# Mutating a minibinder against a Lachnospiraceae phage integrase family protein

The target is a phage integrase family protein from Lachnospiraceae, possibly a single domain of it.

Target sequence: MEDEIPLVINYLRENPSLFNYGILFTFQTGLRVGELSALKPSDKHGRIIKVRRIEDKYRNENGKWVITIKEHSKTDAGNRDLILPSSACDTFEEIMKLRQDGEFLFEQNGKRIRGNAFNKHLSRICEKLDIPHRTMHKIRKTYGTTLIDNHVDERFITEQMGHADISTTKKLYYFSNKTRKAKEEQIEQAVYF

Starting binder: MTPIELFFVMDDAQYIIDQLEASEETRKEIHAILKRLQEFKDAGFDSDDIEPYKEELNKLLNQ

Predicted structure:
Amino acid sequence: MEDEIPLVINYLRENPSLFNYGILFTFQTGLRVGELSALKPSDKHGRIIKVRRIEDKYRNENGKWVITIKEHSKTDAGNRDLILPSSACDTFEEIMKLRQDGEFLFEQNGKRIRGNAFNKHLSRICEKLDIPHRTMHKIRKTYGTTLIDNHVDERFITEQMGHADISTTKKLYYFSNKTRKAKEEQIEQAVYF
Amino acid sequence: MTPIELFFVMDDAQYIIDQLEASEETRKEIHAILKRLQEFKDAGFDSDDIEPYKEELNKLLNQ
Repeated sequence: MEDEIPLVINYLRENPSLFNYGILFTFQTGLRVGELSALKPSDKHGRIIKVRRIEDKYRNENGKWVITIKEHSKTDAGNRDLILPSSACDTFEEIMKLRQDGEFLFEQNGKRIRGNAFNKHLSRICEKLDIPHRTMHKIRKTYGTTLIDNHVDERFITEQMGHADISTTKKLYYFSNKTRKAKEEQIEQAVYF
Repeated sequence: MTPIELFFVMDDAQYIIDQLEASEETRKEIHAILKRLQEFKDAGFDSDDIEPYKEELNKLLNQ
């Protein structure tokens, strides 16, 4: 429910940790949990985070679950430059202070933090706060609905969330330098957390 | 239904495949749903046709 969102946000801010800031960053960016888990420190460029890879889970020939990092292809809508609100830039800086050195942004004990670990951590927060259980996927939907509710252009929302069809050349030309600044302002005004 | 609502439904389906450890039978069902939703997208879509798929996906997400 939307009235429970401030409780979760306040908890995340008041209890600094790599897991909690990863969850907060998801509120602020709408990343898929597999994309969050696959972020590298080098992915952030000013007000942009480059979304280039995702944790992928599949069942091998022996019926066992295998987890790997899959690079987004250049034509995949998931391959995108995600425009950040200033709050996400602040959260990223706090993550950089807390993180261990390593290949991935989110590591614990020398290993990448898996998407499932974020989900398990979020579930514990919901239990502690005595609110209905939520997943990282629900947080991503909250980002999308927040942009809708704040009248962000729908095509821009799909671009941010990795759903955009970028084959239309006329629209790409329409979104020149002027559009970039307008997009930054829309995200800044819409993302209140 | 708007194009962005169709994208959210497809996103739900992809999340189930990517992050949930669903049975082989369920995965086949989800892939069939994704194929059907892609056909709606390609045809310029009719939002009234997707409600049964939304209901099915919500059940899987909430179990």

Every structure here, and every call on whether a mutation strengthens, weakens or preserves binding, is computed rather than measured.

## Helix 1 and the stretch that follows it

If you mutate Asp18 to Asn in this binder, predicted binding to the target stays put. Asp18, on helix 1, sits near the target's Asp56, another negative charge. Asn removes that repulsion, and its backbone hydrogen-bonds to the backbone of target Lys57, yet this brings no clear advantage. The starting binder remains the parent sequence.

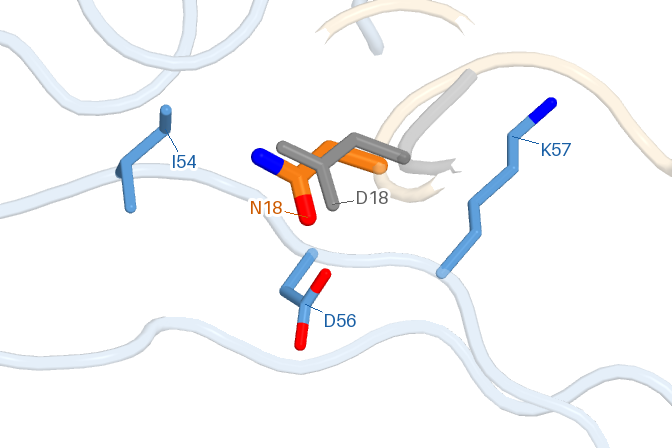
Binder Asp18 to Asn near target Asp56 and Lys57, with the old side chain gray, the new one orange and target residues blue. Each close-up shows one of several predicted models, with close polar atoms joined by dashes; only those that persist from model to model count as bonds in the text.

The pair Gln19 to Asn and Leu61 to Gly is evaluated next, and the mutant is predicted to bind more loosely than the parent sequence. Loop residue Gln19 rests against target Val33 and makes a backbone hydrogen bond with target Lys57, while Leu61 on helix 3 grazes target His137. The mutant cannot be placed reliably. Asn may lack the reach, or Gly may loosen the helix; both are dropped.

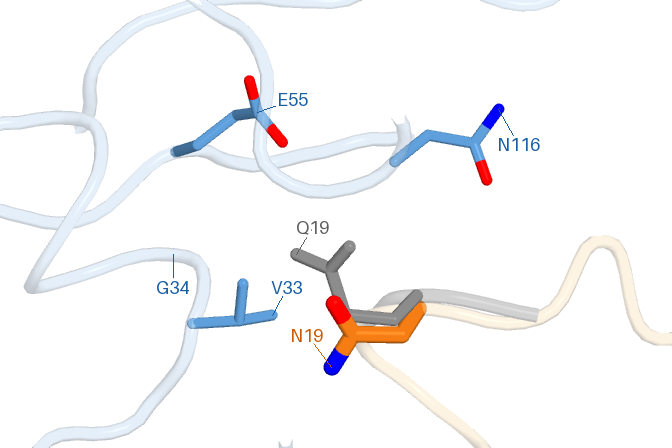
Binder Gln19 to Asn, with target Val33, Gly34, Glu55 and Asn116.

Scored the Asp11 to Pro mutant; predicted verdict strongly detrimental. Asp11, midway along helix 1, forms salt bridges with target Arg32 and Arg140 and a hydrogen bond to target His163. Proline has no charge to offer this basic pocket and tends to break helices. Either could explain why no dependable binding mode emerges.

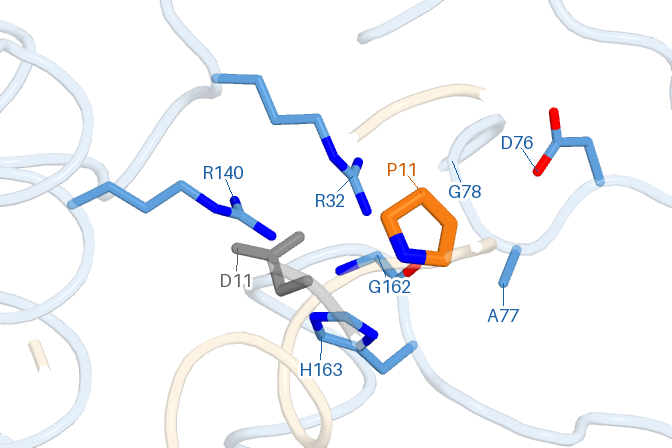
Binder Asp11 to Pro, laid onto the parent's pose, with target Arg32, Arg140 and His163.

With Asp11 to Glu, Asp12 to Tyr, Tyr15 to Gln and Glu21 to Asp, the modelled affinity falls sharply. Besides the arginine bridges of Asp11, this puts at risk the contacts of Asp12 with target His137 and Lys141, Tyr15 with target His137, and Glu21 with target Lys57 and Trp65. The mutant's placement is uncertain, and the blame cannot be assigned to any one mutation.

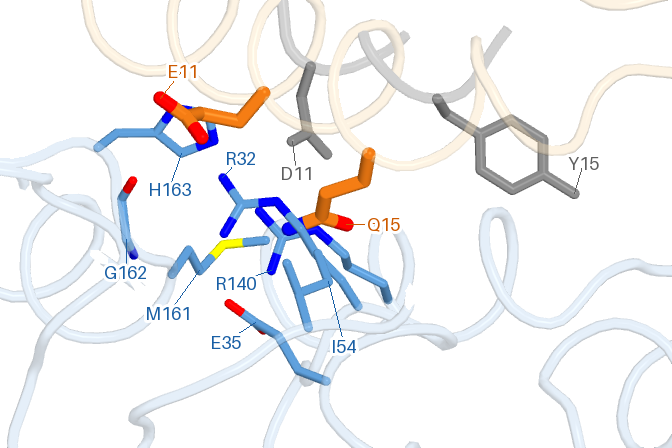
Binder Asp11 to Glu and Tyr15 to Gln, laid onto the parent's pose, with target Arg32, Ile54, Arg140 and His163.

If you change Arg27 to Lys, predicted binding goes far down. Arg27, on helix 2, only brushes target Trp65, and Lys keeps its positive charge, yet the mutant finds no convincing position on the target. So faint a contact does not explain the loss. The parent sequence is still the starting binder.

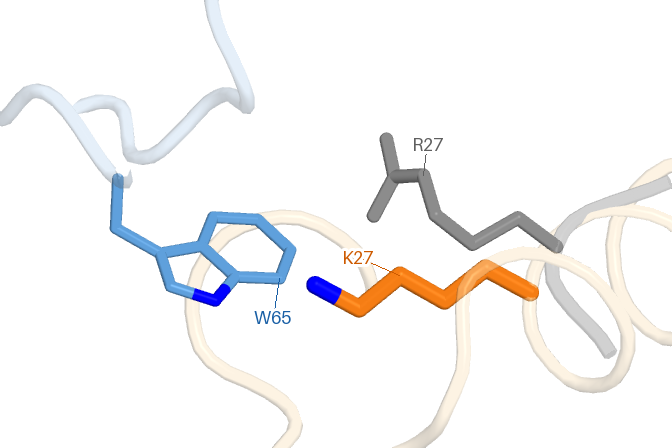
Binder Arg27 to Lys, laid onto the parent's pose, beside target Trp65.

It is Leu20 to Gly that is under evaluation, and the result is a tighter predicted binder than the parent sequence. Both residues merely skim target Trp65 from the loop after helix 1, but the binder shifts. Met10 and Asp49 now meet target Ile166, and Asp12 packs against target Lys141. Asp18 moves clear of target Asp56, while Gln19 gives up its contacts. Glycine's backbone freedom may permit this reseating. Gly20 is carried forward.

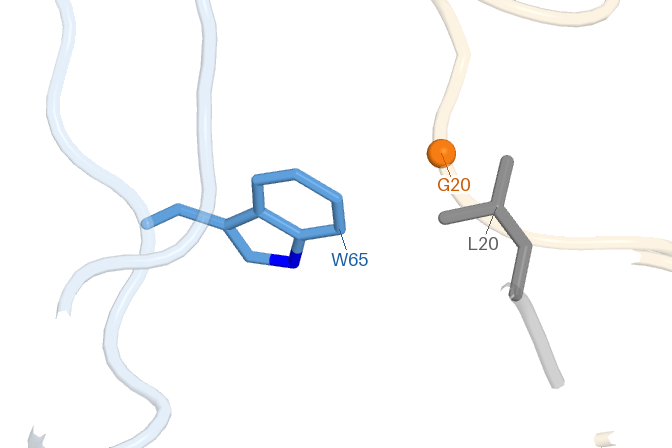
Binder Leu20 to Gly beside target Trp65, with the old binder laid onto the new pose.

## The C-terminal end of helix 1

Scored the Gln14 to Tyr mutant; predicted verdict beneficial. Gln14 has no lasting partner, whereas Tyr lies against target Arg32 and Ala164, plausibly because a broad, flat ring suits both an arginine and a small methyl group. The binder shifts again, bringing Phe7 onto target Gly162 and Tyr53 onto target Ile166. Ile4, Met10 and Asp11 lose some packing, and Asp18 returns near target Asp56. Tyr14 joins the parent sequence.

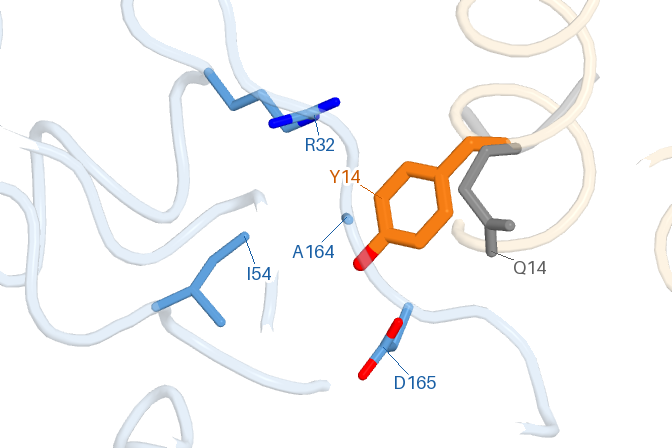
Binder Gln14 to Tyr, with target Arg32, Ile54, Ala164 and Asp165.

With Tyr15 to Asn, the computed affinity falls steeply. Tyr15 leans on target His137, and the mutant yields no trustworthy complex. The small amide may be a poor substitute for an aromatic ring against histidine, at least in this sequence. The parent sequence stands.

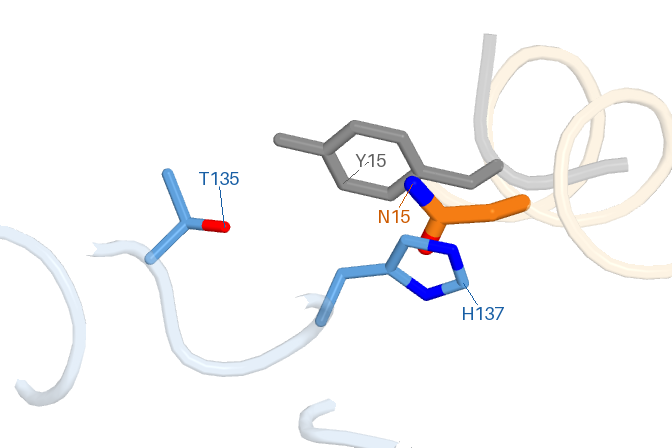
Binder Tyr15 to Asn, with target Thr135 and His137.

If you combine Tyr15 to Asn, Asp18 to Asn, Ala22 to Pro and Asp46 to Ser, predicted binding goes up. Here Asn15 does pack against target His137, and Asn18 removes the like charge beside target Asp56. The loop residues Pro22 and Ser46 make no persistent contact, though Asp46 grazes target Lys170 in the parent. Binder Gln63 gains a hydrogen bond to target Arg59. Since Asn15 alone is costly, its companions appear to compensate. All four mutations are kept.

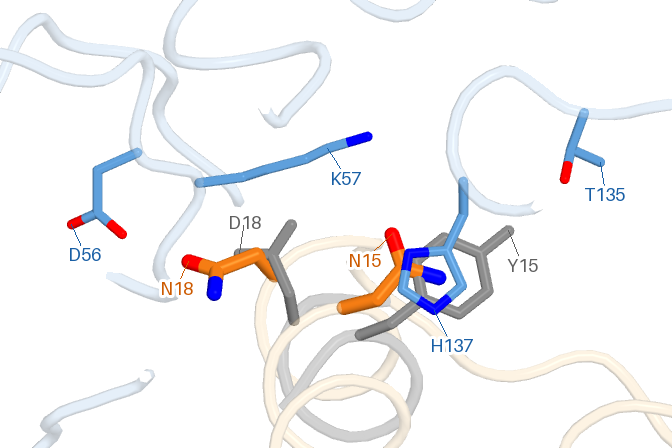
Binder Tyr15 to Asn and Asp18 to Asn, with target Asp56, Lys57, Thr135 and His137.

It is the reversal, Asn18 to Asp, that is evaluated now, and the mutant is predicted to bind far more loosely than the parent sequence. The negative charge is back beside target Asp56, and hydrogen bonds vanish between binder Tyr53 and the backbone of target Ala164, and between binder Gln63 and target Arg59. Neutrality at position 18, immaterial in the starting binder, thus seems important in this background, probably by avoiding repulsion. Asn18 stays.

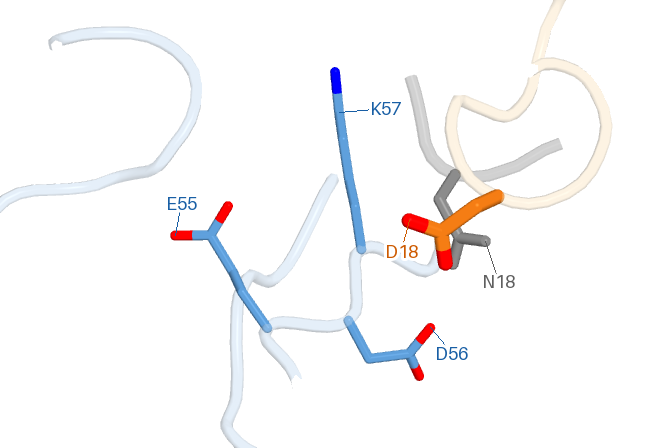
Binder Asn18 to Asp, with target Glu55, Asp56 and Lys57.

## The binding faces of helices 1 and 3

Scored the mutant with Asp12 to Gln and Pro52 to Tyr; predicted verdict strongly detrimental. Asp12 hydrogen-bonds to target His137 and pairs with target Lys141, while Pro52 on helix 3 sits against target Ile166. Neutral Gln cannot keep the salt bridge, and Tyr may be too bulky for proline's place. With two changes and no reliable geometry, the cause stays open.

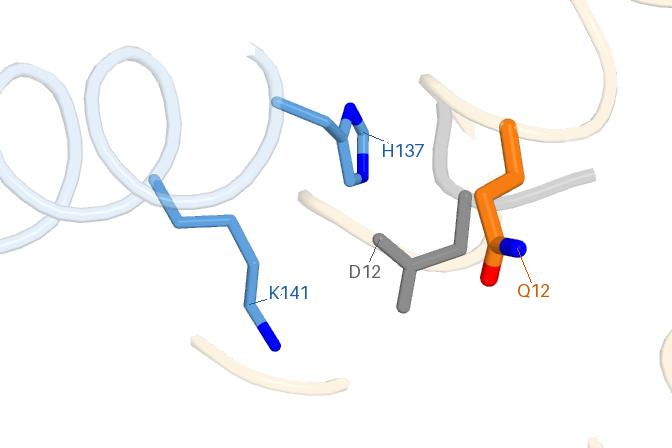
Binder Asp12 to Gln, with target His137 and Lys141.

With Phe8 to Tyr and Glu21 to Asp, the expected affinity falls. Phe8 covers target Gly144, Ile148 and Met161; Tyr loses the Gly144 contact, and binder Pro52 leaves target Ile166. Glu21 by now pairs with target Arg59, and Asp keeps that bridge while adding packing and a hydrogen bond to target Trp65. Suspicion therefore falls on the hydroxyl in a nonpolar patch, though Tyr8 is not tested alone. Neither mutation is kept.

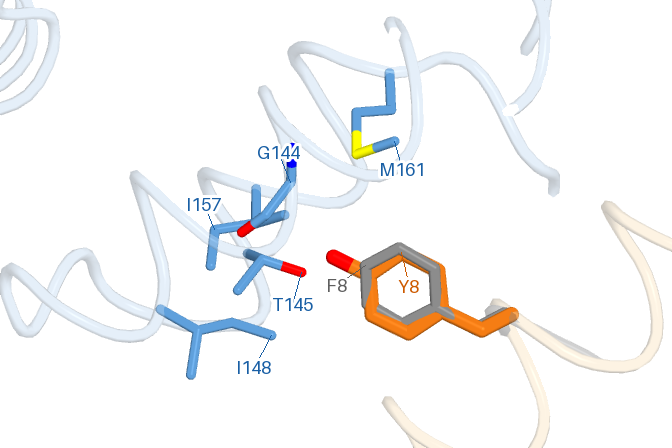
Binder Phe8 to Tyr, with target Gly144, Ile148 and Met161.

If you mutate Asp49 to Met, predicted binding stays about the same. In the current pose, neither side chain at this helix 3 position holds a contact with the target. Trading a charge for a hydrophobic chain presumably matters little without a partner, and the parent sequence retains Asp49.

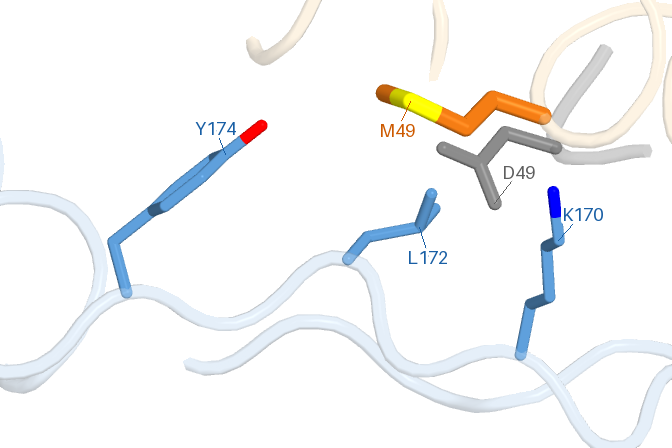
Binder Asp49 to Met, with target Lys170, Leu172 and Tyr174.

Asp11 to Glu is evaluated on its own, and the result is a far looser predicted binder than the parent sequence. Glu preserves the charge that pairs with target Arg32 and Arg140, but the complex no longer settles into a credible arrangement. The extra methylene probably misplaces the carboxylate, suggesting that this pocket selects for length as well as charge.

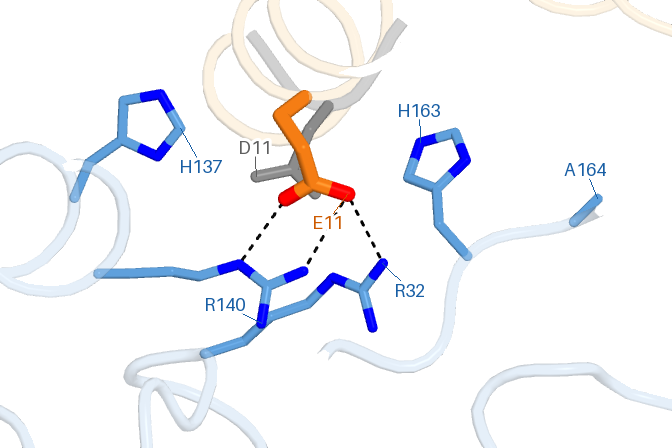
Binder Asp11 to Glu, with target Arg32, Arg140 and His163.

Scored the mutant with Phe7 to Leu, Asp11 to Glu, Asp12 to Glu and Glu21 to Tyr; predicted verdict strongly detrimental. Leu removes the ring that spans target Thr158, Met161, Gly162 and His163. Both bridging aspartates grow longer, and Tyr21 has no charge for target Arg59. No clear docking results, but Glu11 alone is enough for that, so little can be learned about the other three.

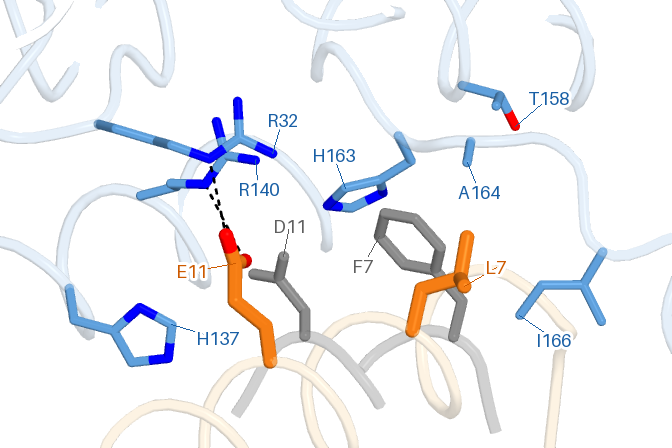
Binder Phe7 to Leu and Asp11 to Glu, with target Arg32, Arg140, Thr158 and His163.

With Asp12 to Lys and Pro52 to Val, the modelled affinity drops heavily. Lys would set a positive charge against target Lys141 where a salt bridge stood, and Val alters the surface facing target Ile166. The new contacts are too uncertain to read. Losing Asp12 would account for both this mutant and the Gln12 one, but each also replaces Pro52.

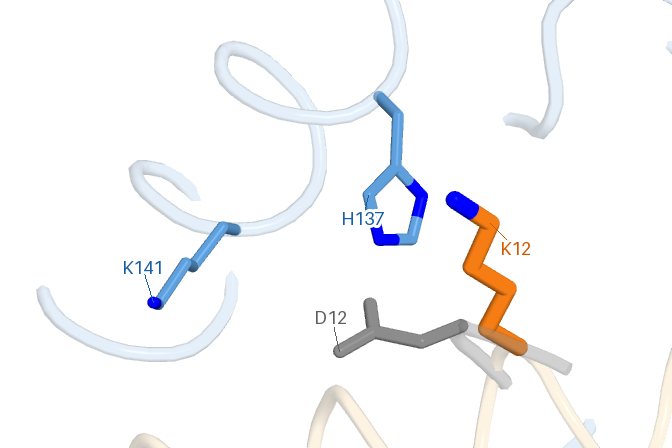
Binder Asp12 to Lys, with target His137 and Lys141.

If you change Tyr14 to Ile, predicted binding goes down sharply. The ring lies across target Arg32, Ala164 and Ile166, whereas Ile scarcely reaches the first two. The binder shifts: Ile4 trades target Ile157 for Ile148, Phe7 leaves target Gly162, and Pro52 leaves target Ile166. As Tyr outperforms both polar Gln and hydrophobic Ile, its size and flat shape probably matter. Tyr14 stays.

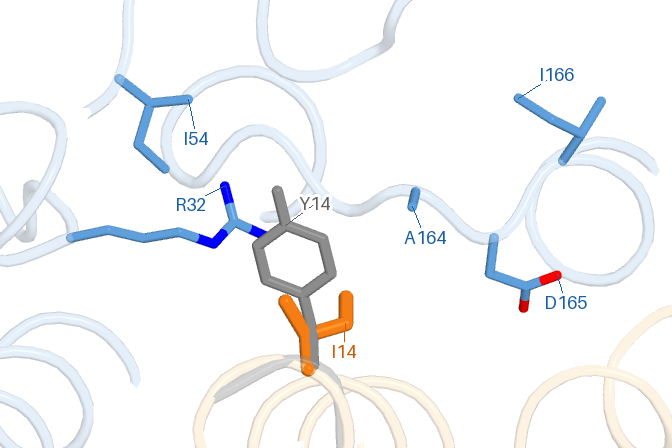
Binder Tyr14 to Ile, with target Arg32, Ala164 and Ile166.

It is Pro3 to Asp with Met10 to Gln that is being evaluated, and the mutant is predicted to bind more tightly than the parent sequence. Neither helix 1 position engages the target steadily before or after, although binder Glu56 regains packing against target Ile166. Asp often stabilizes a helix's first turn, and Gln suits solvent better than Met, so the benefit may be indirect; the contacts do not settle it. Both are kept.

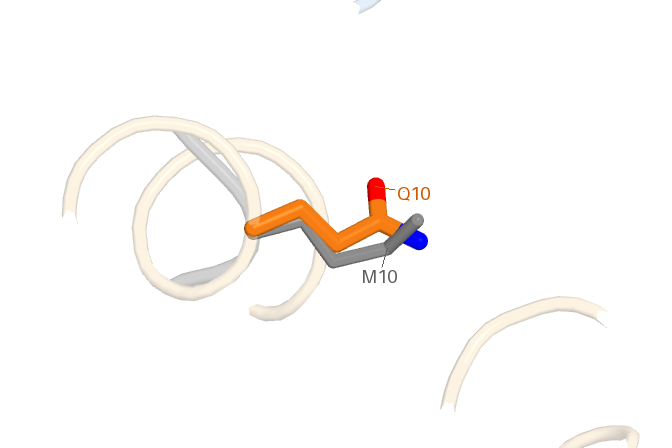
Binder Met10 to Gln, with no target residue near enough to draw.

## The whole interface

This last mutant is the best design, predicted to bind far better than the starting binder, with a confidently modelled interface. It carries Pro3 to Asp, Met10 to Gln, Gln14 to Tyr, Tyr15 to Asn, Asp18 to Asn, Leu20 to Gly, Ala22 to Pro and Asp46 to Ser.

Final binder: MTDIELFFVQDDAYNIINQGEPSEETRKEIHAILKRLQEFKDAGFSSDDIEPYKEELNKLLNQ

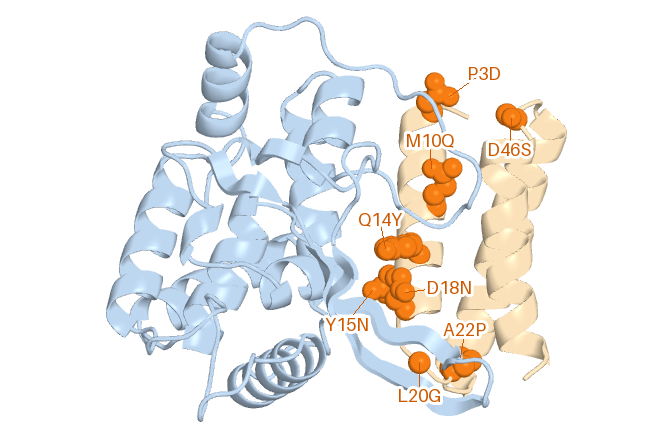
The final complex, with the target pale blue, the binder pale orange and side chains that differ from the start as orange spheres.

The predictions favor a binder whose first helix begins with a nonpolar face: Ile4 against target Glu154 and Ile157, and Phe7 and Phe8 around target Met161. Next come short acidic side chains, Asp11 for target Arg32 and Arg140 and, on less direct evidence, Asp12 for target His137 and Lys141. Beyond them, the preference is for an aromatic ring at position 14, neutral Asn18 near target Asp56, and glycine at loop position 20. In the model, binder Pro52, Tyr53 and Glu56 also gather around target Ile166, Leu60 rests on target Trp65, and Glu21 and Gln63 hold target Arg59.

The predictions disfavor Glu or Pro at binder position 11, Ile at 14, Lys at 27, and Asn15 alongside an acidic residue 18. Combined mutants also argue, less firmly, against adding a hydroxyl to Phe8 and against replacing Asp12 and Pro52 together.